Recognition of a bacterial group 1 truncated hemoglobin by a minibinder

A phenylalanine on one helix of the target stands out in this site, a large nonpolar ring among glycines, prolines and other mostly small residues. The target is a bacterial group 1 truncated hemoglobin, and its partner is a helical minibinder of 91 residues. All structures and binding effects described here are computed, and none is measured.

Target sequence: MAEQTLYERLGGTYGIGGAVDVLVDRLFANVSVNANEGVHAHHGDPANAPGYKFLVTAWTIEATGGPKCYPGQDMTKAHDQLAITSDQFDAVAFEIAATLNFLGVPGPEHREFMEIIESYRSQVVQA

Starting binder sequence: MRKSKKEEREEQLEKILKKIAEIAFDFGFFSNPDDKNKFVEAIKSDVDPELQEELIKIIDEFIEKFKSYPKKHRWLAFIELVIKLTELLRK

A model of the two together, with the target as the first chain:
């Protein structure tokens, strides 16, 4: 029997899109995440939210085993000008985990997604 | 060696996905009929002529969905678009 991808278990395109819709709004409102000045410059304009929802949804679809549709920069290049610290990465990871909890994502899917997020720490953290 | 058709299609996909990502930051982009025509021509110019008929069908479907979604969720139409374009250019 073929094993379902994490993409499928998270509800595919529309399940992931719904989760990212909530997540991006929470990230734009998160004071700890916005403490980084480069991040705040992007989040301070609410008009940027739909584009970020698109990019994060496409990234998540690809990262979880769905169609390889992400059109943005790789994580290293996307973050190389932001000087993100481990503590700042932790703030984002915390908000992601809190969003998954808020949405009732089951334990296995929650853990697997957070492992994917953690696997990108070395590409994102510069300090 | 010359690029394979598969490599050419991947380059085409990369170009159009980048254009789509840029437009997804501008929710007012399709306010005028002229904006639709510019979008269609930009995408067509980067894709093999043999795929044009199917490409146009995909774009027409995207436009219908974009108009039907509430403004705050129109970004979902772009997700459906990039998935379908990825399938077209990678088949």
């Amino acid at each position: 029997m073929a094993e379902q991808t994490l993409y499928e278990r998270l509800g595919g395109t529309y399940g992931i899109g719904g989760a990212v819709d909530v997540l991006v709004d929470r990230l734009f409102a998160n004071v700890s995440v916005n403490a980084n000045e480069g991040v705040h410059a992007h989040h301070g304009d609410p008009a940027n939210a739909p584009g970020y929802k698109f990019l994060v949804t496409a990234w998540t679809i690809e990262a979880t085993g769905g169609p390889k549709c992400y059109p943005g920069q790789d994580m290293t290049k996307a973050h190389d000008q932001l000087a993100i610290t481990s503590d700042q990465f932790d703030a984002v990871a915390f908000e992601i985990a809190a969003t998954l909890n808020f949405l009732g994502v089951p334990g296995p899917e929650h853990r697997e997604f957070m492992e994917i997020i953690e696997s990108y720490r070395s590409q994102v953290v510069q300090a | 060696m010359r690029k394979s058709k598969k490599e050419e299609r991947e380059e085409q996909l990369e170009k159009i996905l980048k254009k789509i990502a840029e437009i997804a930051f501008d929710f007012g982009f399709f306010s005028n009929p002229d904006d639709k025509n510019k979008f269609v021509e930009a995408i067509k110019s980067d894709v093999d002529p043999e795929l044009q008929e199917e490409l146009i069908k995909i774009i027409d479907e995207f436009i219908e969905k974009f108009k039907s979604y509430p403004k705050k969720h129109r970004w979902l139409a772009f997700i459906e678009l990039v998935i379908k374009l990825t399938e077209l250019l990678r088949k």

The ring belongs to target Phe54. The binder approaches it with helices 1 and 5, which also reach the target loop running from Pro67 to Pro71. Each trial mutates the template, meaning the best binder so far, and is judged against it.

Trial 1. All told, the A21S variant is predicted to bind no differently, and the template stays. In binder helix 1, serine rests against target Pro71 just as alanine does, suggesting room for a hydroxyl but no use for it. Binder Ile20 also meets target Phe54, without evident benefit.

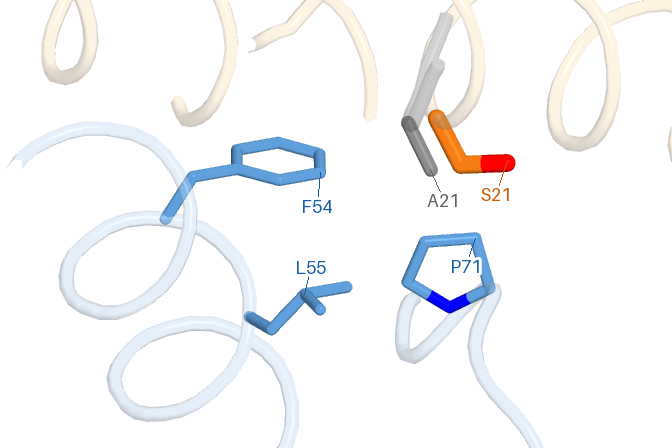
A21S near target Phe54, Leu55 and Pro71, with the old side chain gray, the new one orange and target residues blue. In every panel, a dashed line is a polar contact in that particular model; the description keeps to bonds found in a majority of the models.

Trial 2. For L17V, the computed verdict is detrimental, and the mutation is dropped. Leu17 of binder helix 1 spans target Cys69 and Pro71, whereas the shorter valine reaches only Pro71. Binder Arg90 also cedes its hydrogen bond with the target Lys68 backbone to binder Thr86 and lies near that lysine's positive charge. Lost packing and repulsion may both contribute.

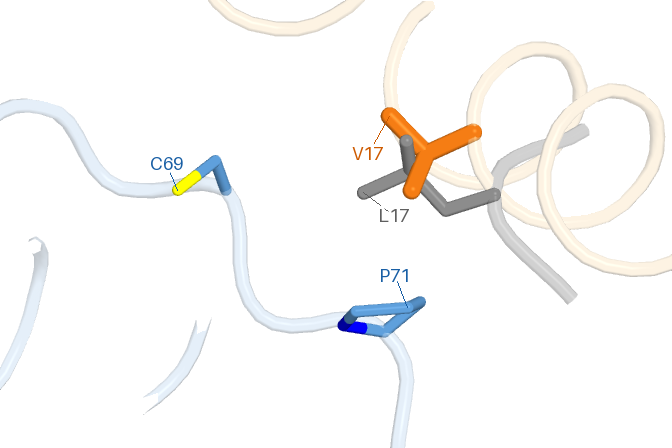
L17V with target Cys69 and Pro71.

Trial 3. Relative to the template, A24V is predicted to bind better, and it is carried forward. Ala24 of binder helix 1 touches target Phe54; valine keeps that contact and extends to Gly51, while binder Ile20 joins in against Phe54. Glycine has no side chain, so the added methyl groups plausibly fill a hollow beside the ring.

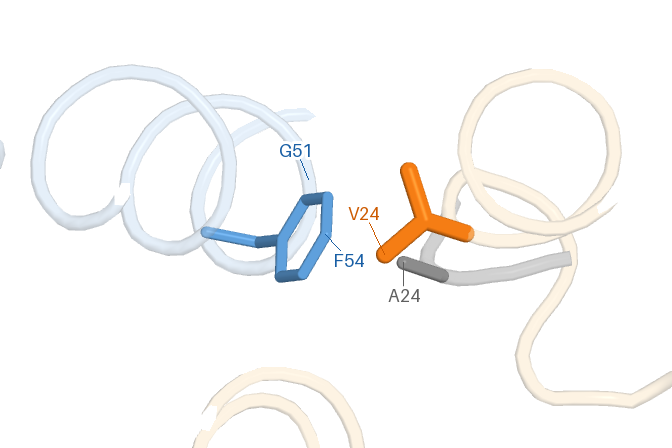
A24V with target Gly51 and Phe54.

Trial 4. F25W+E80D+T86A seems to leave modelled affinity intact, and the set is not adopted. In binder helix 1, Trp25 adds target Asn48 and Tyr52 to the phenylalanine's contacts with Gly51 and Leu55. In helix 5, Asp80 keeps the hydrogen bond to target Tyr14 but loses the glutamate's packing, and Ala86, like threonine, only grazes the target loop. The effects may each be small or may cancel.

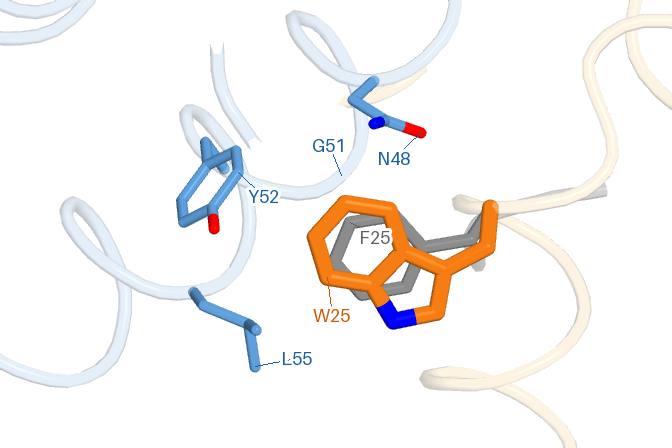
F25W with target Asn48, Gly51, Tyr52 and Leu55.

Trial 5. Under A21S, now tested alongside binder Val24, predicted affinity holds steady. Either side chain lies against target Pro71, so the hydroxyl again appears to add nothing. The template keeps Ala21.

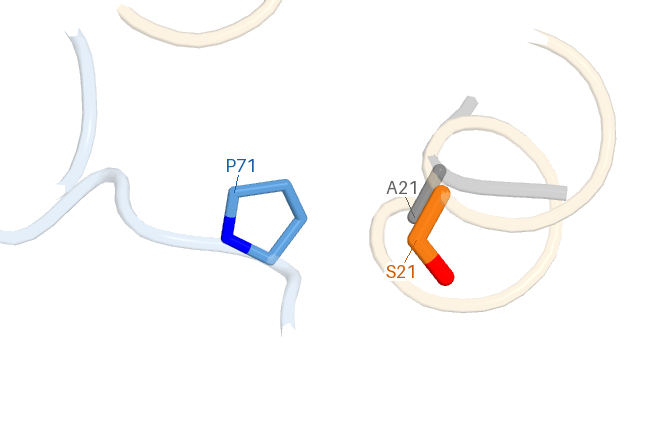
A21S with target Pro71.

Trial 6. Once I79Y is made, the binder is expected to grip far more loosely, and the mutation is rejected. Ile79 of binder helix 5 nestles against target Phe54, Thr57 and Ala58. The tyrosine variant cannot be placed with confidence, so its contacts are unknown, but a rigid ring may be too bulky for this space.

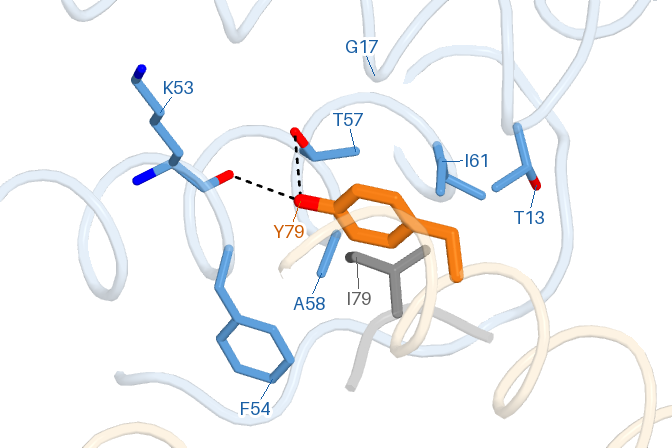
I79Y with target Thr13, Phe54, Thr57, Ala58 and Ile61.

Trial 7. The F25M+K72R+F78L variant is predicted to bind more strongly and becomes the template. Binder Met25 gives up target Gly51 and Leu55 and only brushes Tyr52. Leu78 in helix 5 takes over the phenylalanine's contact with target Phe54, and loop position 72 makes no lasting contact as lysine or arginine. Binder Val24 now reaches target Leu55, while Phe27 and Phe30 of helix 2 meet target Asn48 and Pro50, respectively. Slimmer side chains may let the surfaces settle together, though no single mutation can be credited.

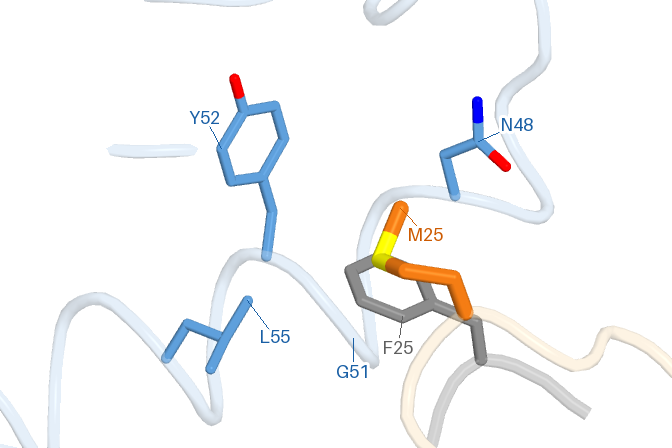
F25M with target Asn48, Gly51, Tyr52 and Leu55.

Trial 8. I83V is judged beneficial in the model and is carried forward. Ile83 of binder helix 5 presses on target Thr13, whereas valine only skims Tyr7, Thr13, Ile61, Pro67 and Cys69. Binder Leu76 gains target Gly17, and binder Thr86 and Glu87 gain Pro67, although binder Phe27 leaves Asn48. Removing one methyl group apparently lets the helix seat better along its length.

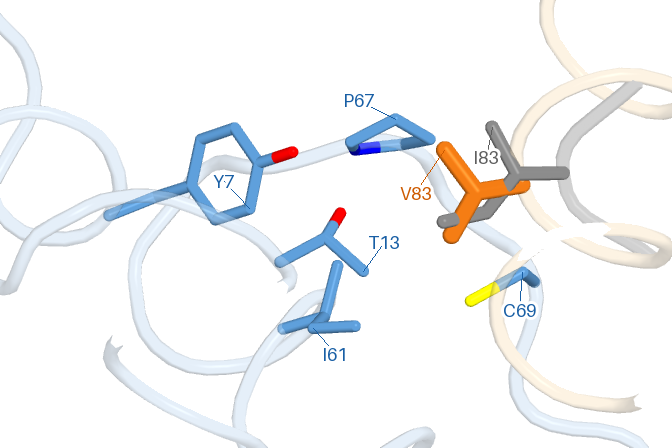
I83V with target Tyr7, Thr13, Ile61, Pro67 and Cys69.

Trial 9. Compared with the template, W75H is predicted to bind far worse, so tryptophan stays. Trp75 of binder helix 5 covers target Gly17, Asp21, Pro50, Lys53, Phe54 and Thr57. Histidine packs only against Lys53 and Phe54 and hydrogen bonds to the Gly17 backbone, while binder His73 loses its bond to target Asp21. The new polar contact seems a poor exchange for the broad indole surface.

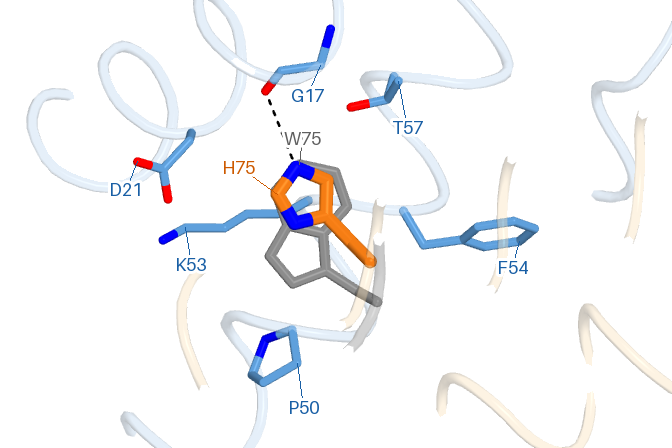
W75H with target Gly17, Asp21, Pro50, Lys53, Phe54 and Thr57.

Trial 10. I79F appears to diminish computed affinity sharply and is discarded. Phenylalanine keeps the isoleucine's partners and adds target Thr13 and Ile61, yet binder His73, Leu76 and Thr86 lose their hold on target Asp21, Gly17 and Pro67, respectively. The ring probably props helix 5 away from the surface, consistent with the result for tyrosine.

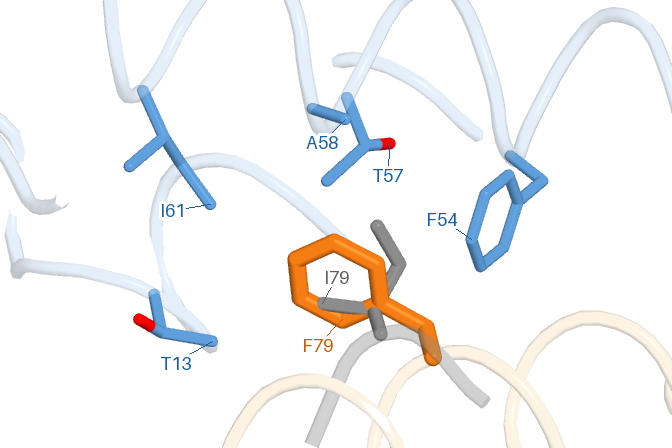
I79F with target Thr13, Phe54, Thr57, Ala58 and Ile61.

Trial 11. Under F27K, predicted affinity stays level, and the template is unchanged. In binder helix 2, lysine touches target Ala47 as phenylalanine does and adds a salt bridge to Asp45. An ion pair at the rim of a site often gains little over hydration, which may be the case here.

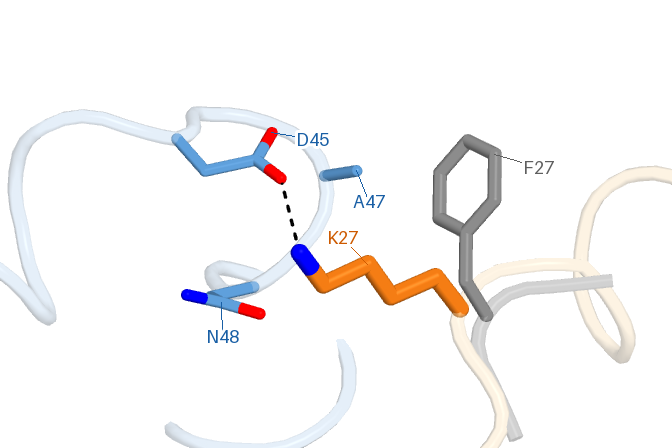
F27K with target Asp45, Ala47 and Asn48.

Trial 12. With S4T+A21S+V24A, the binder is expected to grip more loosely, and the set is dropped. Binder loop position 4 has no stable target contact before or after, and Ser21 keeps target Pro71. Ala24 retains target Phe54 but releases Gly51 and Leu55, the latter picked up by binder Met25. V24A is the likeliest cause because it reverses an earlier gain, although it is not isolated here.

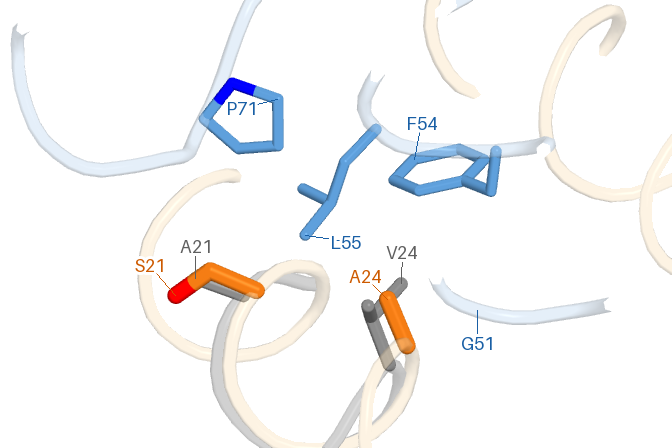
V24A and A21S with target Gly51, Phe54, Leu55 and Pro71.

Trial 13. Overall, the L13E variant is predicted to bind far more weakly and is not kept. Neither side chain at this position in binder helix 1 settles on the target. Further along the helix, however, Leu17, Ile20 and Val24 lose target Pro71, Phe54 and Leu55, respectively. The leucine may support the binder's own packing, which a charge would disturb.

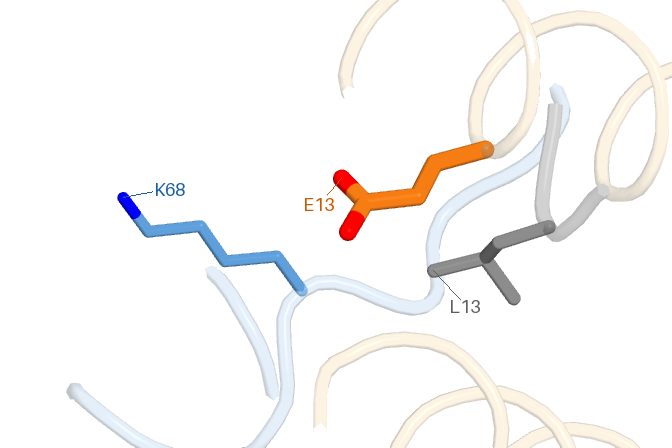
L13E with target Lys68.

Trial 14. For V24A+W75H+R90S, the computed verdict is strongly detrimental, and the template stands. Binder Ala24 keeps only target Phe54, His75 keeps only Lys53 and Phe54, and Ser90 in helix 5 lacks the arginine's hydrogen bond to the Lys68 backbone. W75H alone produces a large predicted loss, so the cost of the other two cannot be read from this trial.

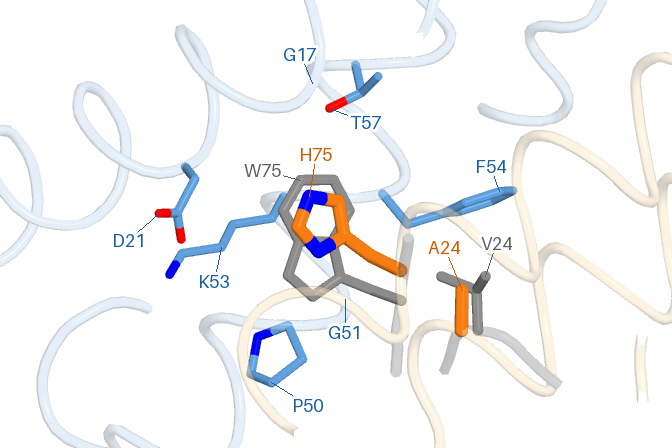
W75H and V24A with target Gly17, Asp21, Pro50, Gly51, Lys53, Phe54 and Thr57.

Trial 15. Relative to the template, T86Q is predicted to bind worse and is set aside. Thr86 of binder helix 5 sits on target Pro67, and glutamine extends to Lys68 as well. Meanwhile binder Leu76 and Glu87 lose target Gly17 and Pro67, and binder Arg90 loses its backbone partner. The longer side chain seems to displace its neighbors.

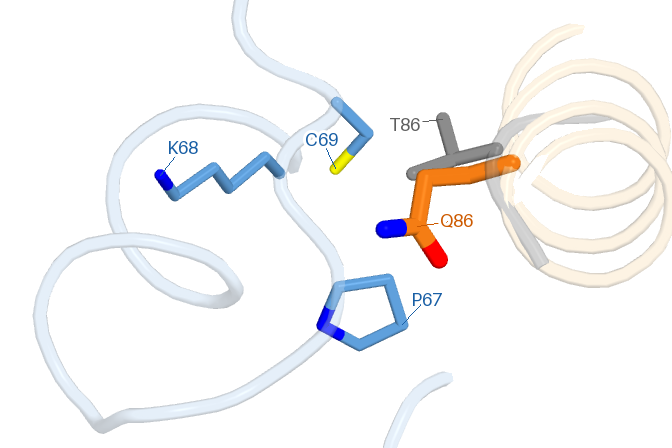
T86Q with target Pro67, Lys68 and Cys69.

Trial 16. F30E seems to reduce modelled affinity greatly, so phenylalanine remains. Phe30 of binder helix 2 lies against target Pro50, a common pairing of aromatic and proline rings, whereas glutamate finds no lasting partner. Binder Phe29 moves onto Pro50 and Phe27 leaves target Ala47, suggesting that the charge unsettles this helix.

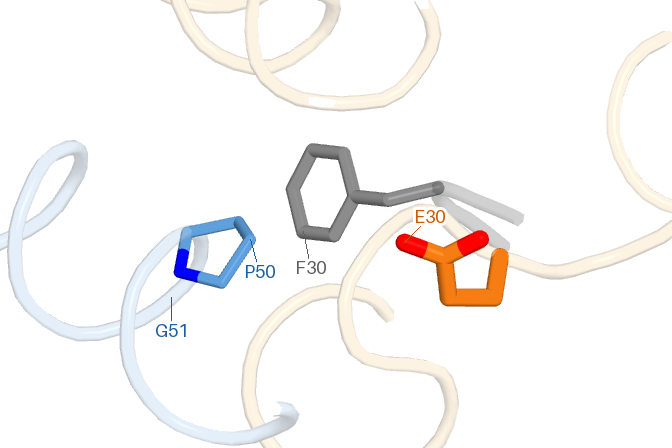
F30E with target Pro50 and Gly51.

Trial 17. Under I79Y, repeated on the present template, predicted affinity falls steeply, and isoleucine is retained. The variant again has no reliable bound position. The intervening mutations appear to have made no room for a ring against target Phe54, Thr57 and Ala58.

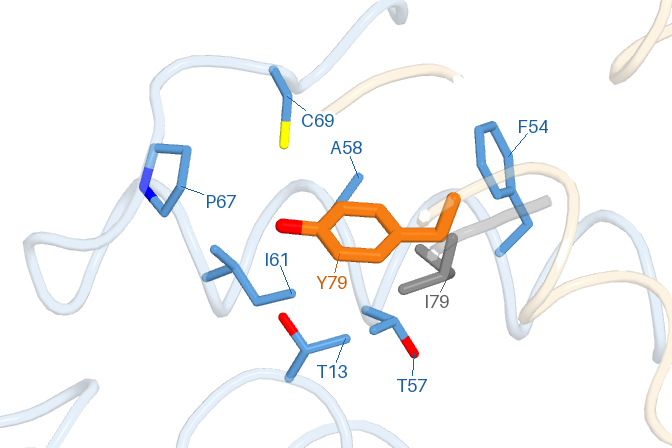
I79Y with target Thr13, Phe54, Thr57, Ala58, Ile61, Pro67 and Cys69.

Trial 18. Once V82L is made, the binder is expected to hold the target less tightly, and the mutation is dropped. Both side chains in binder helix 5 touch target Phe54 and Cys69, and binder Thr86 even gains Cys69. These contacts do not explain the loss.

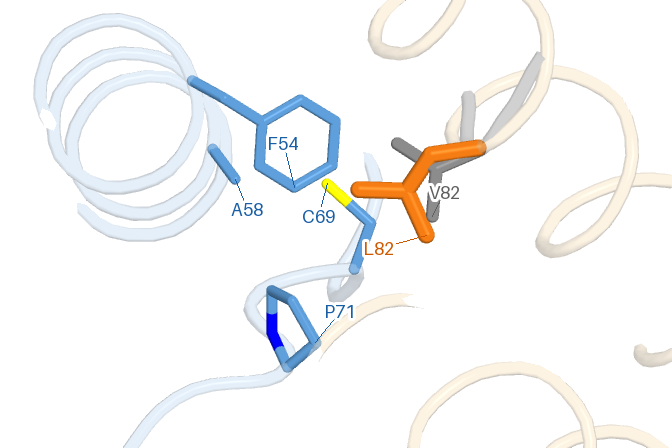
V82L with target Phe54, Ala58, Cys69 and Pro71.

Trial 19. All told, the T86W variant is predicted to bind far more weakly and is rejected. Like glutamine, tryptophan reaches target Pro67 and Lys68 at the expense of the contacts made by binder Leu76, Glu87 and Arg90. Binder Val83 gains Pro67, but the larger penalty fits the idea that bulk crowds this end of helix 5.

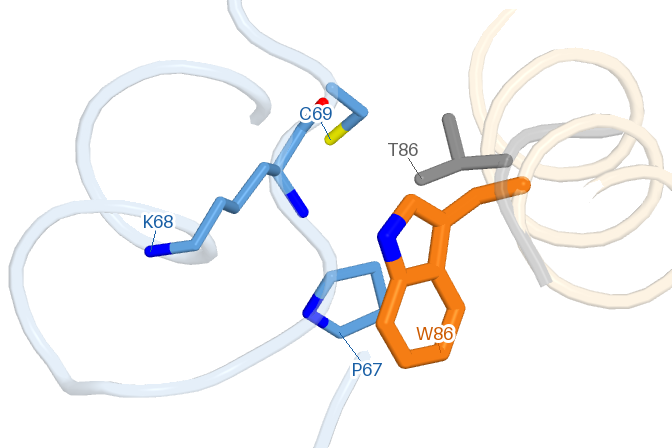
T86W with target Pro67, Lys68 and Cys69.

The best design is the template from trial 8, carrying A24V+F25M+K72R+F78L+I83V. Its interface is modelled with confidence, and it is predicted to bind far better than the starting design.

Final binder sequence: MRKSKKEEREEQLEKILKKIAEIVMDFGFFSNPDDKNKFVEAIKSDVDPELQEELIKIIDEFIEKFKSYPKRHRWLALIELVVKLTELLRK

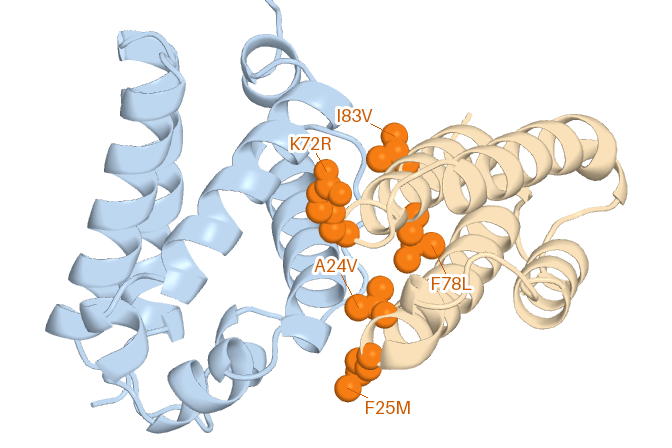
The final complex, with the target pale blue, the binder pale orange and side chains that differ from the start as orange spheres.

The predictions favor a closely fitted nonpolar surround for target Phe54, supplied by binder Ile20, Val24, Trp75, Leu78, Ile79 and Val82. Position 75 does best with the broad tryptophan ring, 79 with isoleucine rather than an aromatic, and 24, 82 and 83 with compact valines. At the margins, the models favor leucine at binder position 17 near target Pro71, phenylalanine at 30 against target Pro50, and a small residue at 86 beside target Pro67. Hydrogen bonds from binder His73 to target Asp21 and from binder Arg90 to the target Lys68 backbone accompany the best fit, though neither is tested alone. Binder positions 21 and 27 tolerate serine and lysine, respectively. The predictions argue against glutamate at binder positions 13 and 30, and against extra bulk at 79, 82, 83 and 86, even where a larger side chain touches more of the target.